Biochemist: A phenylalanine on one strand of our target faces the binder, near a helix carrying acidic and greasy side chains. The target is an AAA domain-containing protein from Lewinellaceae, and the binder is a nanobody, numbered sequentially along its chain.

Target: MNFILIFGPPAVGKMTVGKALAAKTGYKLMHNHVSLELANRFFDFGTDPFRKIDRLVRFGVFEVVADSDLPGFIFTFCWAMGLPEDRKYVDQIVKIFTDAGAKVHYVELTASQATRLKRNRHPDRLAEKPSKRNIAHSEKCLLSDDENYRENTLPGEMPERKIFKINNESLTADEVADLVMGHYGFPADV

Starting nanobody: EVQLVESGGGQVETGGSLRLSCQASGSSFPIYAMAWFRQRPGKEREFVATINEDGDATTYGSSVKGRFTISRDNAKSTVYLQMNSLKPEDTAVYYCYANWDGSHSWGQGTQVTVSS

Folding the sequences together gives this model.
Amino acid sequence: MNFILIFGPPAVGKMTVGKALAAKTGYKLMHNHVSLELANRFFDFGTDPFRKIDRLVRFGVFEVVADSDLPGFIFTFCWAMGLPEDRKYVDQIVKIFTDAGAKVHYVELTASQATRLKRNRHPDRLAEKPSKRNIAHSEKCLLSDDENYRENTLPGEMPERKIFKINNESLTADEVADLVMGHYGFPADV
Amino acid sequence: EVQLVESGGGQVETGGSLRLSCQASGSSFPIYAMAWFRQRPGKEREFVATINEDGDATTYGSSVKGRFTISRDNAKSTVYLQMNSLKPEDTAVYYCYANWDGSHSWGQGTQVTVSS
């Protein structure tokens, strides 16, 4: 099985690239919001019981998928490089898949803040992420997140992971997916 | 900064062949994702082909699969596009693209014209 972790800052296009890659390969996609929406039905965002449900759902899915006959699985994550707990979280996920014999592929997306602000307002994103429909609020969250966290690697950071880092400033999600498929040799879905 | 220079464009008859070259300069030609895109008259940019750093994995656009072959020579810092069985609809400006560690570069393009 191929496990693909797509990471990068808010509104960089992780979900749209993940969807394009899934469509081209037939791989299954779990984007970050799937479990958050479920948890938010019961508890307010960011509370302890909210986080417990979110984690339970994600790790339950990861364990079942990793032990399955699926050819590939795509997960998106906004990874804060300076937070030890984010690194531990990613390492836990990766261990589930590597213990099951999966190949792990790291795809990092980067784009300017100006471009990510424009993408944050795009109707397709708002349709897929109902929690982002308050644009004034989501824009403040994006700006605050950029101010408080580093969500892209520095040159030469984590070289053992062989991160495929793509600046998608001038690329469509389909074009990024084509580059990812060519880089790793993923077969096209017929 | 990496500079990309395309060559090998020109005019060819339907059914003919051309070989495009894209030479990278300015820094080492290490771990680039190299690709070809094209823009046909009045159309949006279209993905043509991509190749990984080792040359052992490739992906092609559906309109060119089976007719075009991408390859690379890392010793020459060059990527190639062998275009066979050319059709009038292959008439376009062909652009070389490189991606490395969050940076990217585009060539200026080379014109390919396929006449009937």
């Amino acid at each position: 099985m191929n496990f693909i972790l797509i990471f990068g800052p808010p509104a960089v296009g992780k979900m749209t690239v993940g969807k394009a890659l899934a469509a081209k390969t037939g791989y299954k996609l779990m984007h970050n919001h799937v479990s958050l929406e479920l948890a938010n039905r019961f508890f307010d965002f960011g509370t302890d019981p909210f986080r417990k449900i979110d984690r339970l759902v994600r790790f339950g899915v990861f364990e079942v998928v990793a032990d399955s006959d699926l050819p590939g699985f795509i997960f998106t994550f906004c990874w804060a490089m300076g937070l030890p707990e984010d690194r531990k979280y990613v390492d836990q996920i990766v261990k589930i898949f590597t213990d099951a014999g999966a190949k792990v592929h790291y795809v990092e997306l980067t784009a300017s803040q100006a471009t990510r602000l424009k993408r944050n307002r795009h109707p397709d994103r708002l349709a897929e992420k109902p929690s982002k429909r308050n644009i004034a609020h989501s824009e403040k969250c994006l700006l605050s997140d950029d101010e408080n966290y580093r969500e892209n690697t520095l040159p030469g950071e984590m070289p053992e992971r062989k991160i495929f880092k793509i600046n998608n400033e001038s690329l469509t999600a389909d074009e990024v997916a084509d580059l990812v498929m060519g880089h790793y040799g993923f077969p096209a879905d017929v | 900064e990496v500079q990309l220079v395309e060559s090998g464009g020109g005019q060819v008859e339907t059914g003919g062949s051309l070989r495009l070259s894209c030479q990278a300069s300015g820094s080492s030609f290490p771990i680039y994702a190299m690709a070809w895109f094209r823009q046909r008259p009045g159309k949006e940019r279209e993905f043509v082909a991509t190749i990984n750093e080792d040359g052992d994995a490739t992906t092609y656009g559906s309109s060119v699969k089976g007719r075009f072959t991408i390859s690379r020579d890392n010793a020459k810092s060059t990527v190639y596009l062998q275009m066979n069985s050319l059709k009038p609809e292959d008439t376009a400006v062909y652009y070389c693209y490189a991606n490395w560690d969050g940076s990217h570069s585009w060539g200026q393009g080379t014109q390919v014209t396929v006449s009937s």

Structural biologist: That residue is the target's Phe164, and the helix includes Glu175 and Leu179. Every structure and outcome here is predicted, with no binding measurements behind it.

Biochemist: In the binder's CDR2, Ala57 grazes target residues Gly182 to Gly185. Which binds more strongly, A57S or the starting design?

Structural biologist: They look equivalent in the prediction. Serine hydrogen-bonds to the backbone of Gly182 and Gly185, perhaps only replacing bonds to water. We keep alanine.

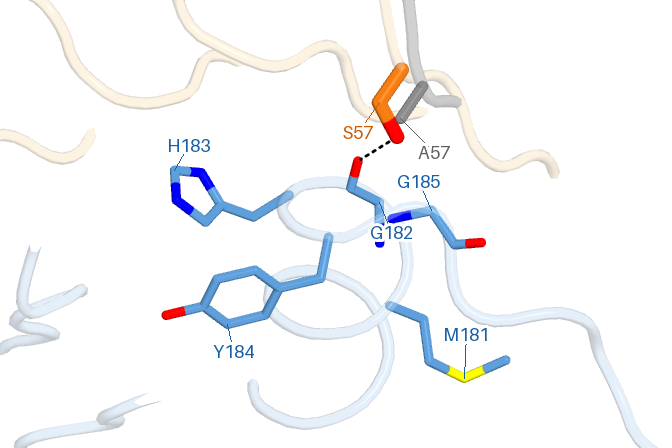
A57S near target Gly182 and Gly185, with the old side chain gray, the new one orange and target residues blue. These views use one predicted model apiece and draw its polar contacts as dashes; the description keeps to bonds found in a majority of the models.

Biochemist: Thr59 in CDR2 hydrogen-bonds to the target's Gly182 backbone, and Tyr97 in CDR3 rests on its Leu171 and Leu179. Do T59P and Y97R together destabilize the association?

Structural biologist: Yes, the predicted association is far less stable, with no reliable binding arrangement. Proline removes a hydrogen-bond donor and arginine brings charge to the leucines. Either could be responsible.

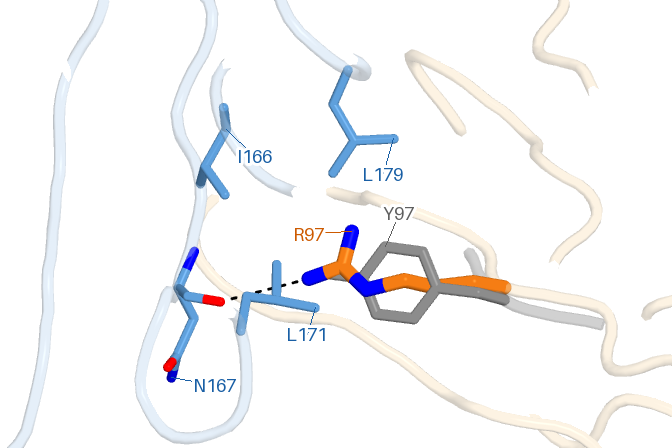
Y97R with target Leu171 and Leu179.

Biochemist: Imagine A57G with D101N. Ala57 skims the helix end, and Asp101 in CDR3 brushes target Pro155, Gly156 and Lys165. How would affinity compare?

Structural biologist: Predicted affinity is roughly unchanged, so the parent, our best design so far, stays. Both new residues make only glancing contact, suggesting little was at stake.

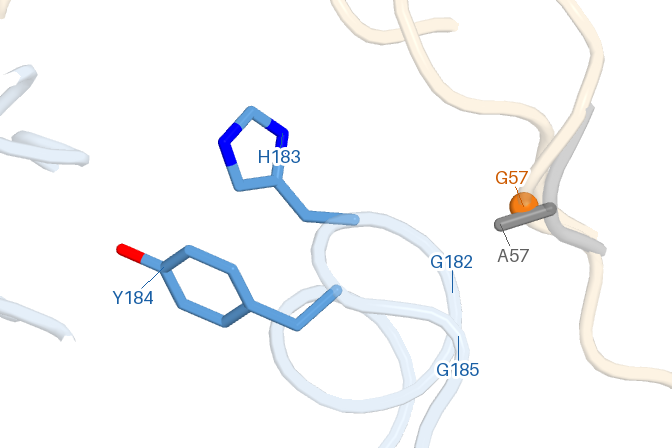
A57G beside target Gly182 to Gly185.

Biochemist: Thr58 in CDR2 hardly reaches the target's Gly182. Is T58Q beneficial, detrimental or neutral?

Structural biologist: Beneficial, by prediction, and it becomes the parent. Glutamine hardly reaches Gly182 either, so the contacts don't explain the gain.

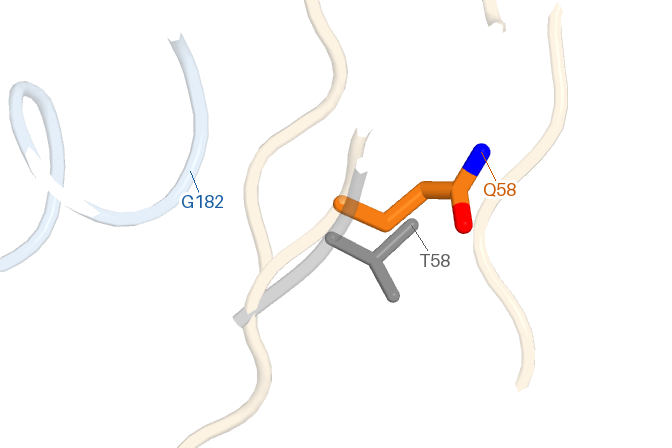
T58Q near target Gly182.

Biochemist: Tyr97 covers the two target leucines, and His104 in CDR3 lies against target Asn167. How does Y97F with H104E rank against the parent?

Structural biologist: It appears stronger in the model, and both swaps carry forward. Phe97 keeps the leucine contacts, while Glu104 hydrogen-bonds to target Ser170 and the binder's Trp106 loses its bond to that serine. Shedding a hydroxyl may suit the greasy patch, or glutamate may be the better partner for serine; we can't divide the credit.

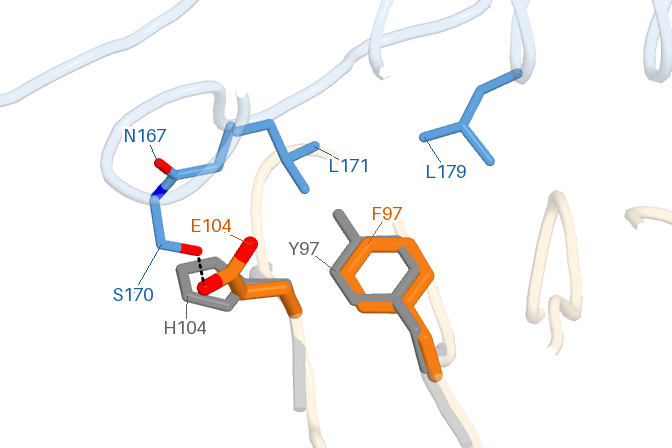
Y97F and H104E with target Asn167, Ser170, Leu171 and Leu179.

Biochemist: Asp101 now just brushes target Pro155 and Lys165. Does D101W make the association less stable?

Structural biologist: Yes, it is predicted to, so we keep aspartate. Tryptophan does settle against Pro155, but that may not repay placing a large hydrophobic ring at the interface's edge.

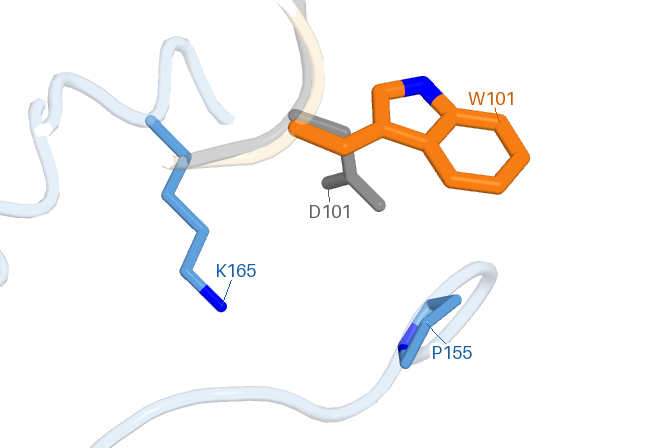
D101W with target Pro155 and Lys165.

Biochemist: Ala33 in CDR1 sits against target Phe164, while Ala57 skims the helix end. What affinity would you expect from A33L with A57L?

Structural biologist: Much lower than the parent's. Leu33 reaches both Phe164 and target His183, and Leu57 remains marginal. The binder's Asn99, Glu104 and Trp106 gain contacts, but its Thr50 leaves Leu179 and its Asn52 loses both hydrogen bond and packing with His183. Added bulk may be prying CDR2 away, though neither swap is isolated.

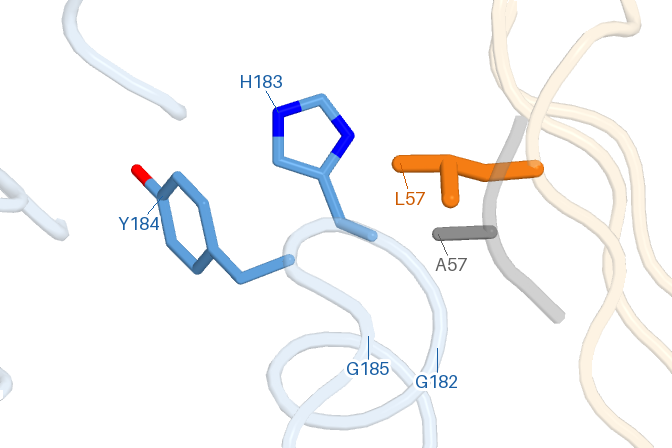
A57L beside target Gly182 to Gly185.

Biochemist: Phe97 lies on the leucines, and Gly102 in CDR3 makes a backbone-to-backbone hydrogen bond with target Lys165. What label fits F97K with G102A?

Structural biologist: Strongly detrimental in the prediction, which finds no convincing complex. Lysine's charge seems ill suited to the leucines, and alanine might disturb the backbone pairing.

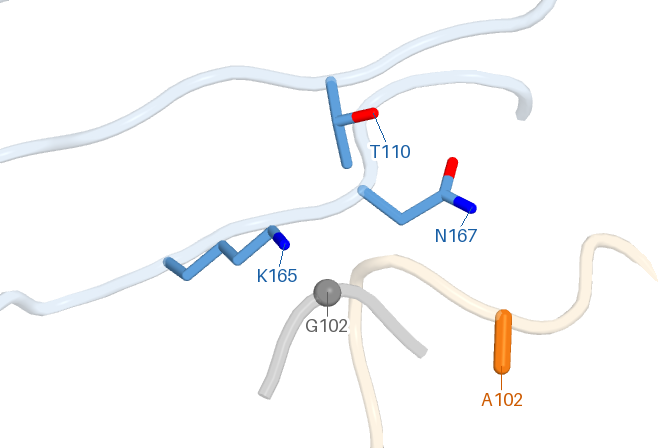
G102A laid onto the parent's pose, near target Thr110, Lys165 and Asn167.

Biochemist: The binder's Asn99 and Gly102 both hydrogen-bond to the target's Lys165 backbone. Which binds more strongly, the parent or N99L with G102R?

Structural biologist: The parent, by a wide predicted margin; the variant has no dependable placement. Leucine's side chain cannot replace asparagine's hydrogen bond, and arginine may crowd the strand.

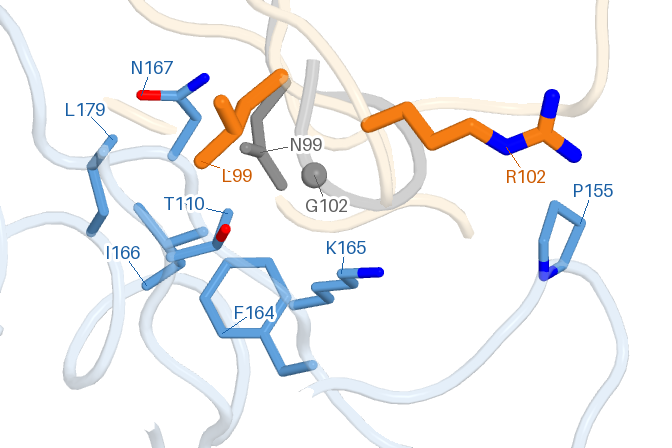
N99L and G102R laid onto the parent's pose, along target Phe164 to Asn167.

Biochemist: Take F97T with N99D, changing the ring on the target leucines and the amide bonded to Lys165. Is the association less stable?

Structural biologist: Far less, the model says, and it cannot place the binder confidently. Threonine probably covers the leucines poorly, and aspartate cannot donate a hydrogen bond to a backbone carbonyl. The blame could be shared.

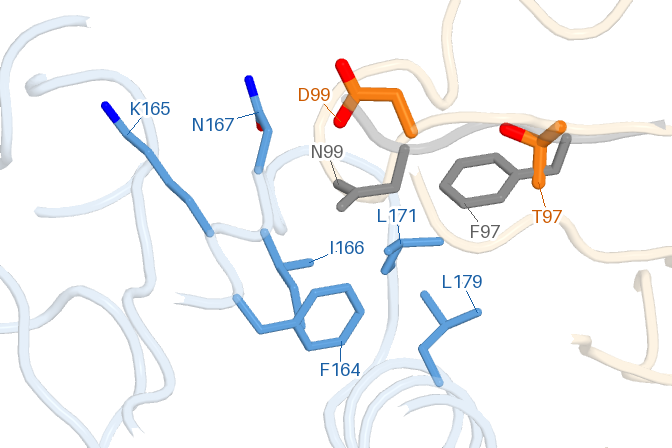
F97T and N99D laid onto the parent's pose, near target Lys165, Leu171 and Leu179.

Biochemist: Tyr32 in CDR1 has no consistent contact with the target. How would a version with Y32Q compare?

Structural biologist: It has higher predicted affinity and becomes the parent. Gln32 hydrogen-bonds to the backbone of target Ile163 and leans on Phe164. Its flexible amide seems to reach a strand that the rigid ring did not engage.

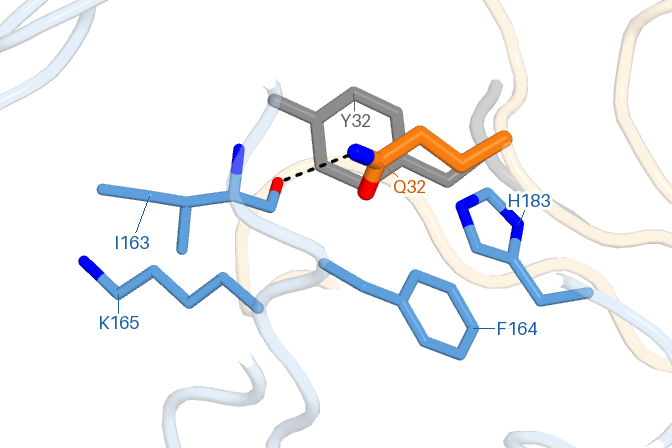
Y32Q with target Ile163 and Phe164.

Biochemist: Back to Phe97, on target Leu171 and Leu179. How would you label F97W?

Structural biologist: Detrimental, as modelled, so phenylalanine stays. Tryptophan touches the same leucines, so the contacts alone don't explain it. The larger ring may fit less comfortably.

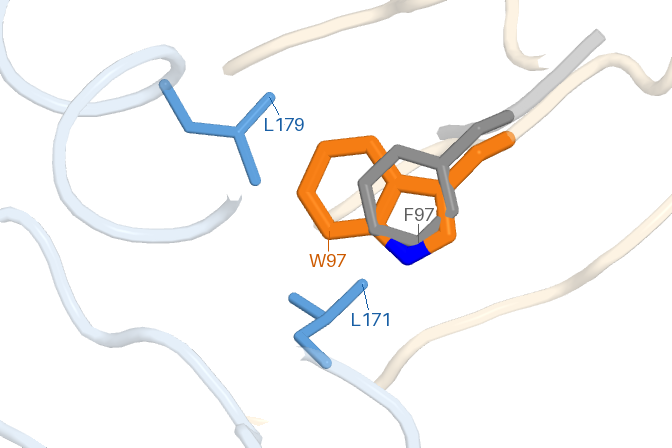
F97W with target Leu171 and Leu179.

Biochemist: Gly102's backbone bonds to target Lys165 and Asn167. Rank G102F against the parent.

Structural biologist: Neither is predicted to be stronger, and we keep glycine. Phenylalanine loses those bonds but spreads across target Glu108, Thr110, Asn152 and Lys165 to Asn167. The new packing plausibly offsets the loss.

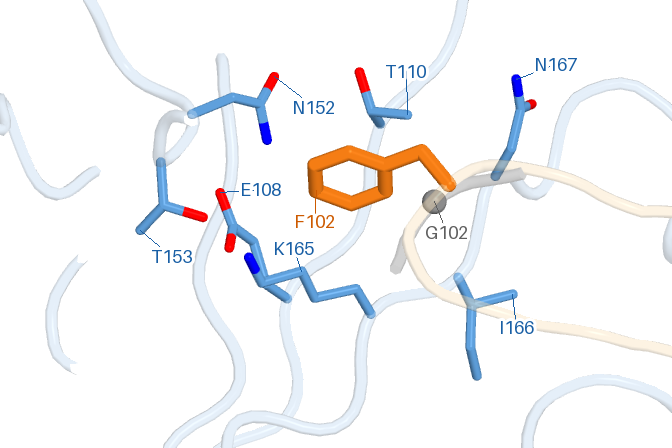
G102F with target Glu108, Thr110, Asn152 and Lys165 to Asn167.

Biochemist: Thr59 now rests against target Met181 and Gly182, with Phe97 still on the leucines. Does T59Q with F97V destabilize the complex?

Structural biologist: Yes, greatly, in the prediction. Gln59 retains Met181, but Val97 makes no lasting contact, and the binder's Asn99 loses its bond to Lys165. I suspect valine is too short, though glutamine may contribute.

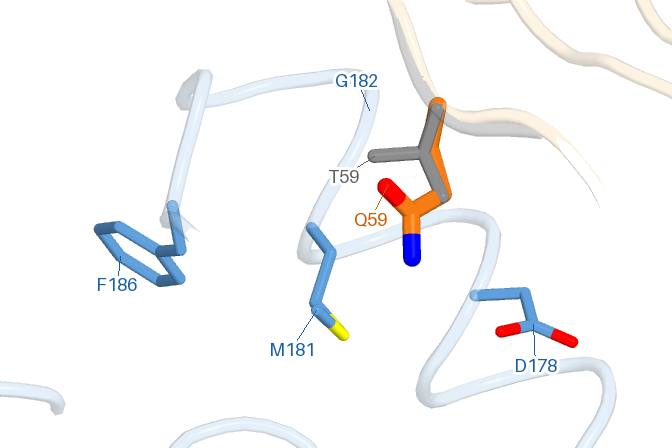
T59Q near target Met181 and Gly182.

Biochemist: Picture A33Y with D101M, where Ala33 meets target Phe164 and Asp101 grazes Pro155, Gly156 and Lys165. What happens to affinity?

Structural biologist: Computed affinity is far lower, with no trustworthy pose. As with Leu33, I suspect crowding near Phe164, but both enlargements come with a second swap.

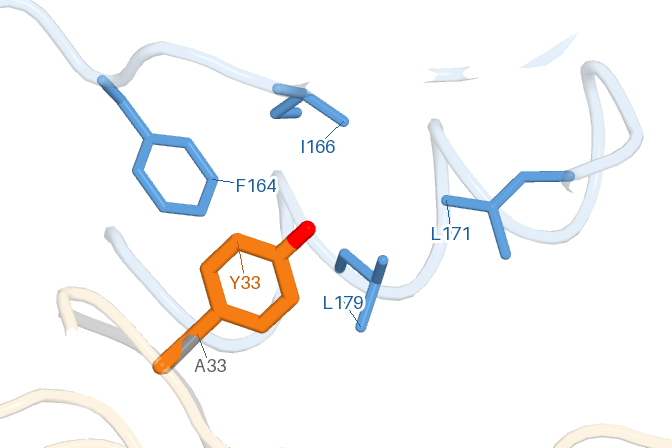
A33Y near target Phe164, Ile166 and Leu179.

Biochemist: What label goes on T59S alone, given threonine's contacts with target Met181 and Gly182?

Structural biologist: Neutral, by prediction, so the parent stands. Serine keeps the Met181 contact, suggesting threonine's methyl group adds little.

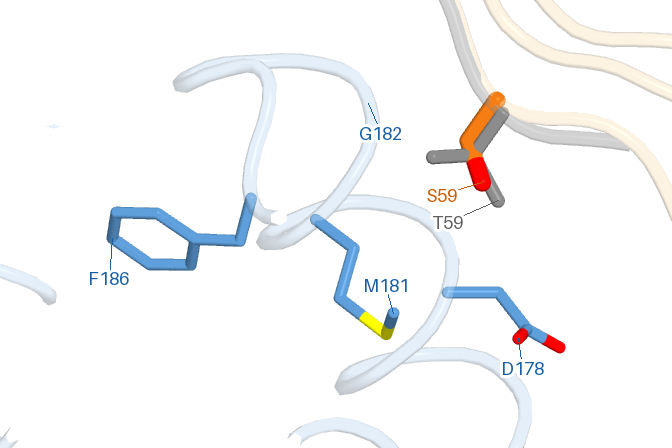
T59S near target Met181 and Gly182.

Biochemist: And G102S, at the glycine bonded to target Lys165 and Asn167? Which design is stronger?

Structural biologist: The parent, according to the model. Ser102 keeps the Asn167 bond but loses the Lys165 pairing. The binder's Gln32 and Asn99 gain bonds to that strand, while its Thr59 leaves Met181. Serine may disturb the pairing without offering phenylalanine's compensating surface.

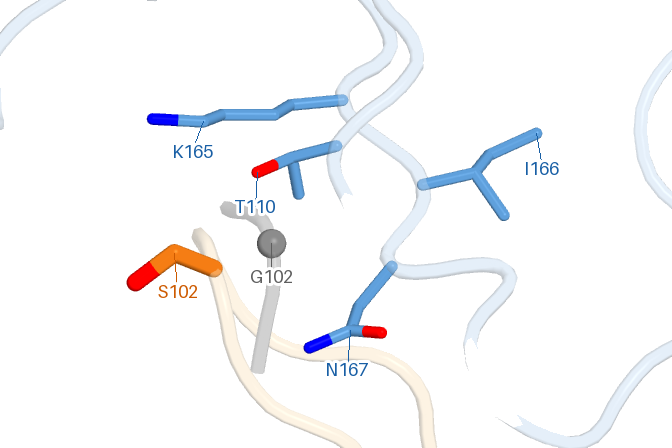
G102S with target Lys165 and Asn167.

Biochemist: Does T59S with D101E loosen the association? Thr59 lies on target Met181 and Gly182, and Asp101 skims Pro155, Gly156 and Lys165.

Structural biologist: No, predicted stability is about the same, and neither swap is kept. Ser59 again touches Met181, and Glu101 skims the same residues as aspartate, as one might expect of conservative changes.

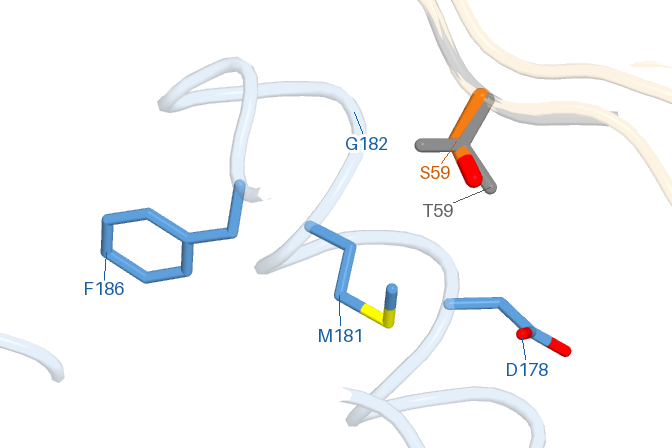
T59S beside target Asp178, Met181 and Gly182.

Biochemist: Which design comes out best overall?

Structural biologist: The one carrying Y32Q, T58Q, Y97F and H104E. It is predicted to bind far better than the starting nanobody, with a confidently modelled interface.

Final nanobody: EVQLVESGGGQVETGGSLRLSCQASGSSFPIQAMAWFRQRPGKEREFVATINEDGDAQTYGSSVKGRFTISRDNAKSTVYLQMNSLKPEDTAVYYCFANWDGSESWGQGTQVTVSS

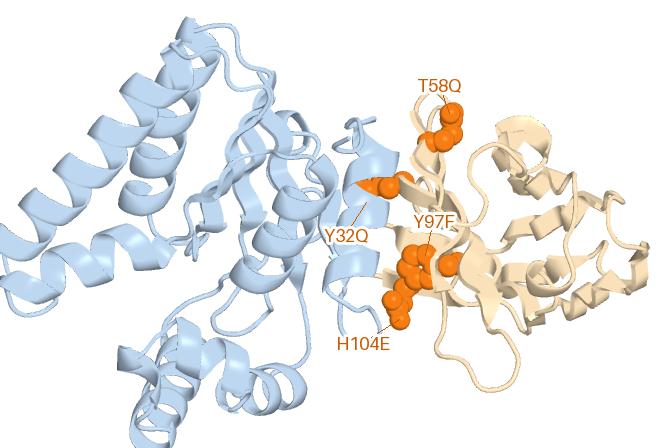
The whole final complex, with the target pale blue, the binder pale orange and side chains that differ from the start as orange spheres.

Biochemist: So what does this target want from a binder?

Structural biologist: The predictions favor a modest aromatic ring at binder position 97, over target Leu171 and Leu179. Along the target strand from Ile163 to Asn167, they favor backbone hydrogen bonds from Gln32, Asn99 and Gly102, although phenylalanine is tolerated at 102. Small Ala33 fits against Phe164. Gln58 helps for unclear reasons, and Glu104, bonded to target Ser170, is favored in combination with Phe97.

Around the helix, binder Arg45 forms a salt bridge with Glu175, Phe37 and Phe47 meet Glu175 and Asp178, Thr50 and Trp106 cover the leucines, and Asn52 holds His183. None of those is varied, so their importance is inferred from contacts. Position 57 accepts small residues, 59 serine or threonine, and 101 conservative polar swaps.

The predictions argue against tryptophan at 97 or 101 and serine at 102. More tentatively, since the evidence comes from paired swaps, they disfavor charged or short side chains at 97, bulk at 33 and losing the amide at 99.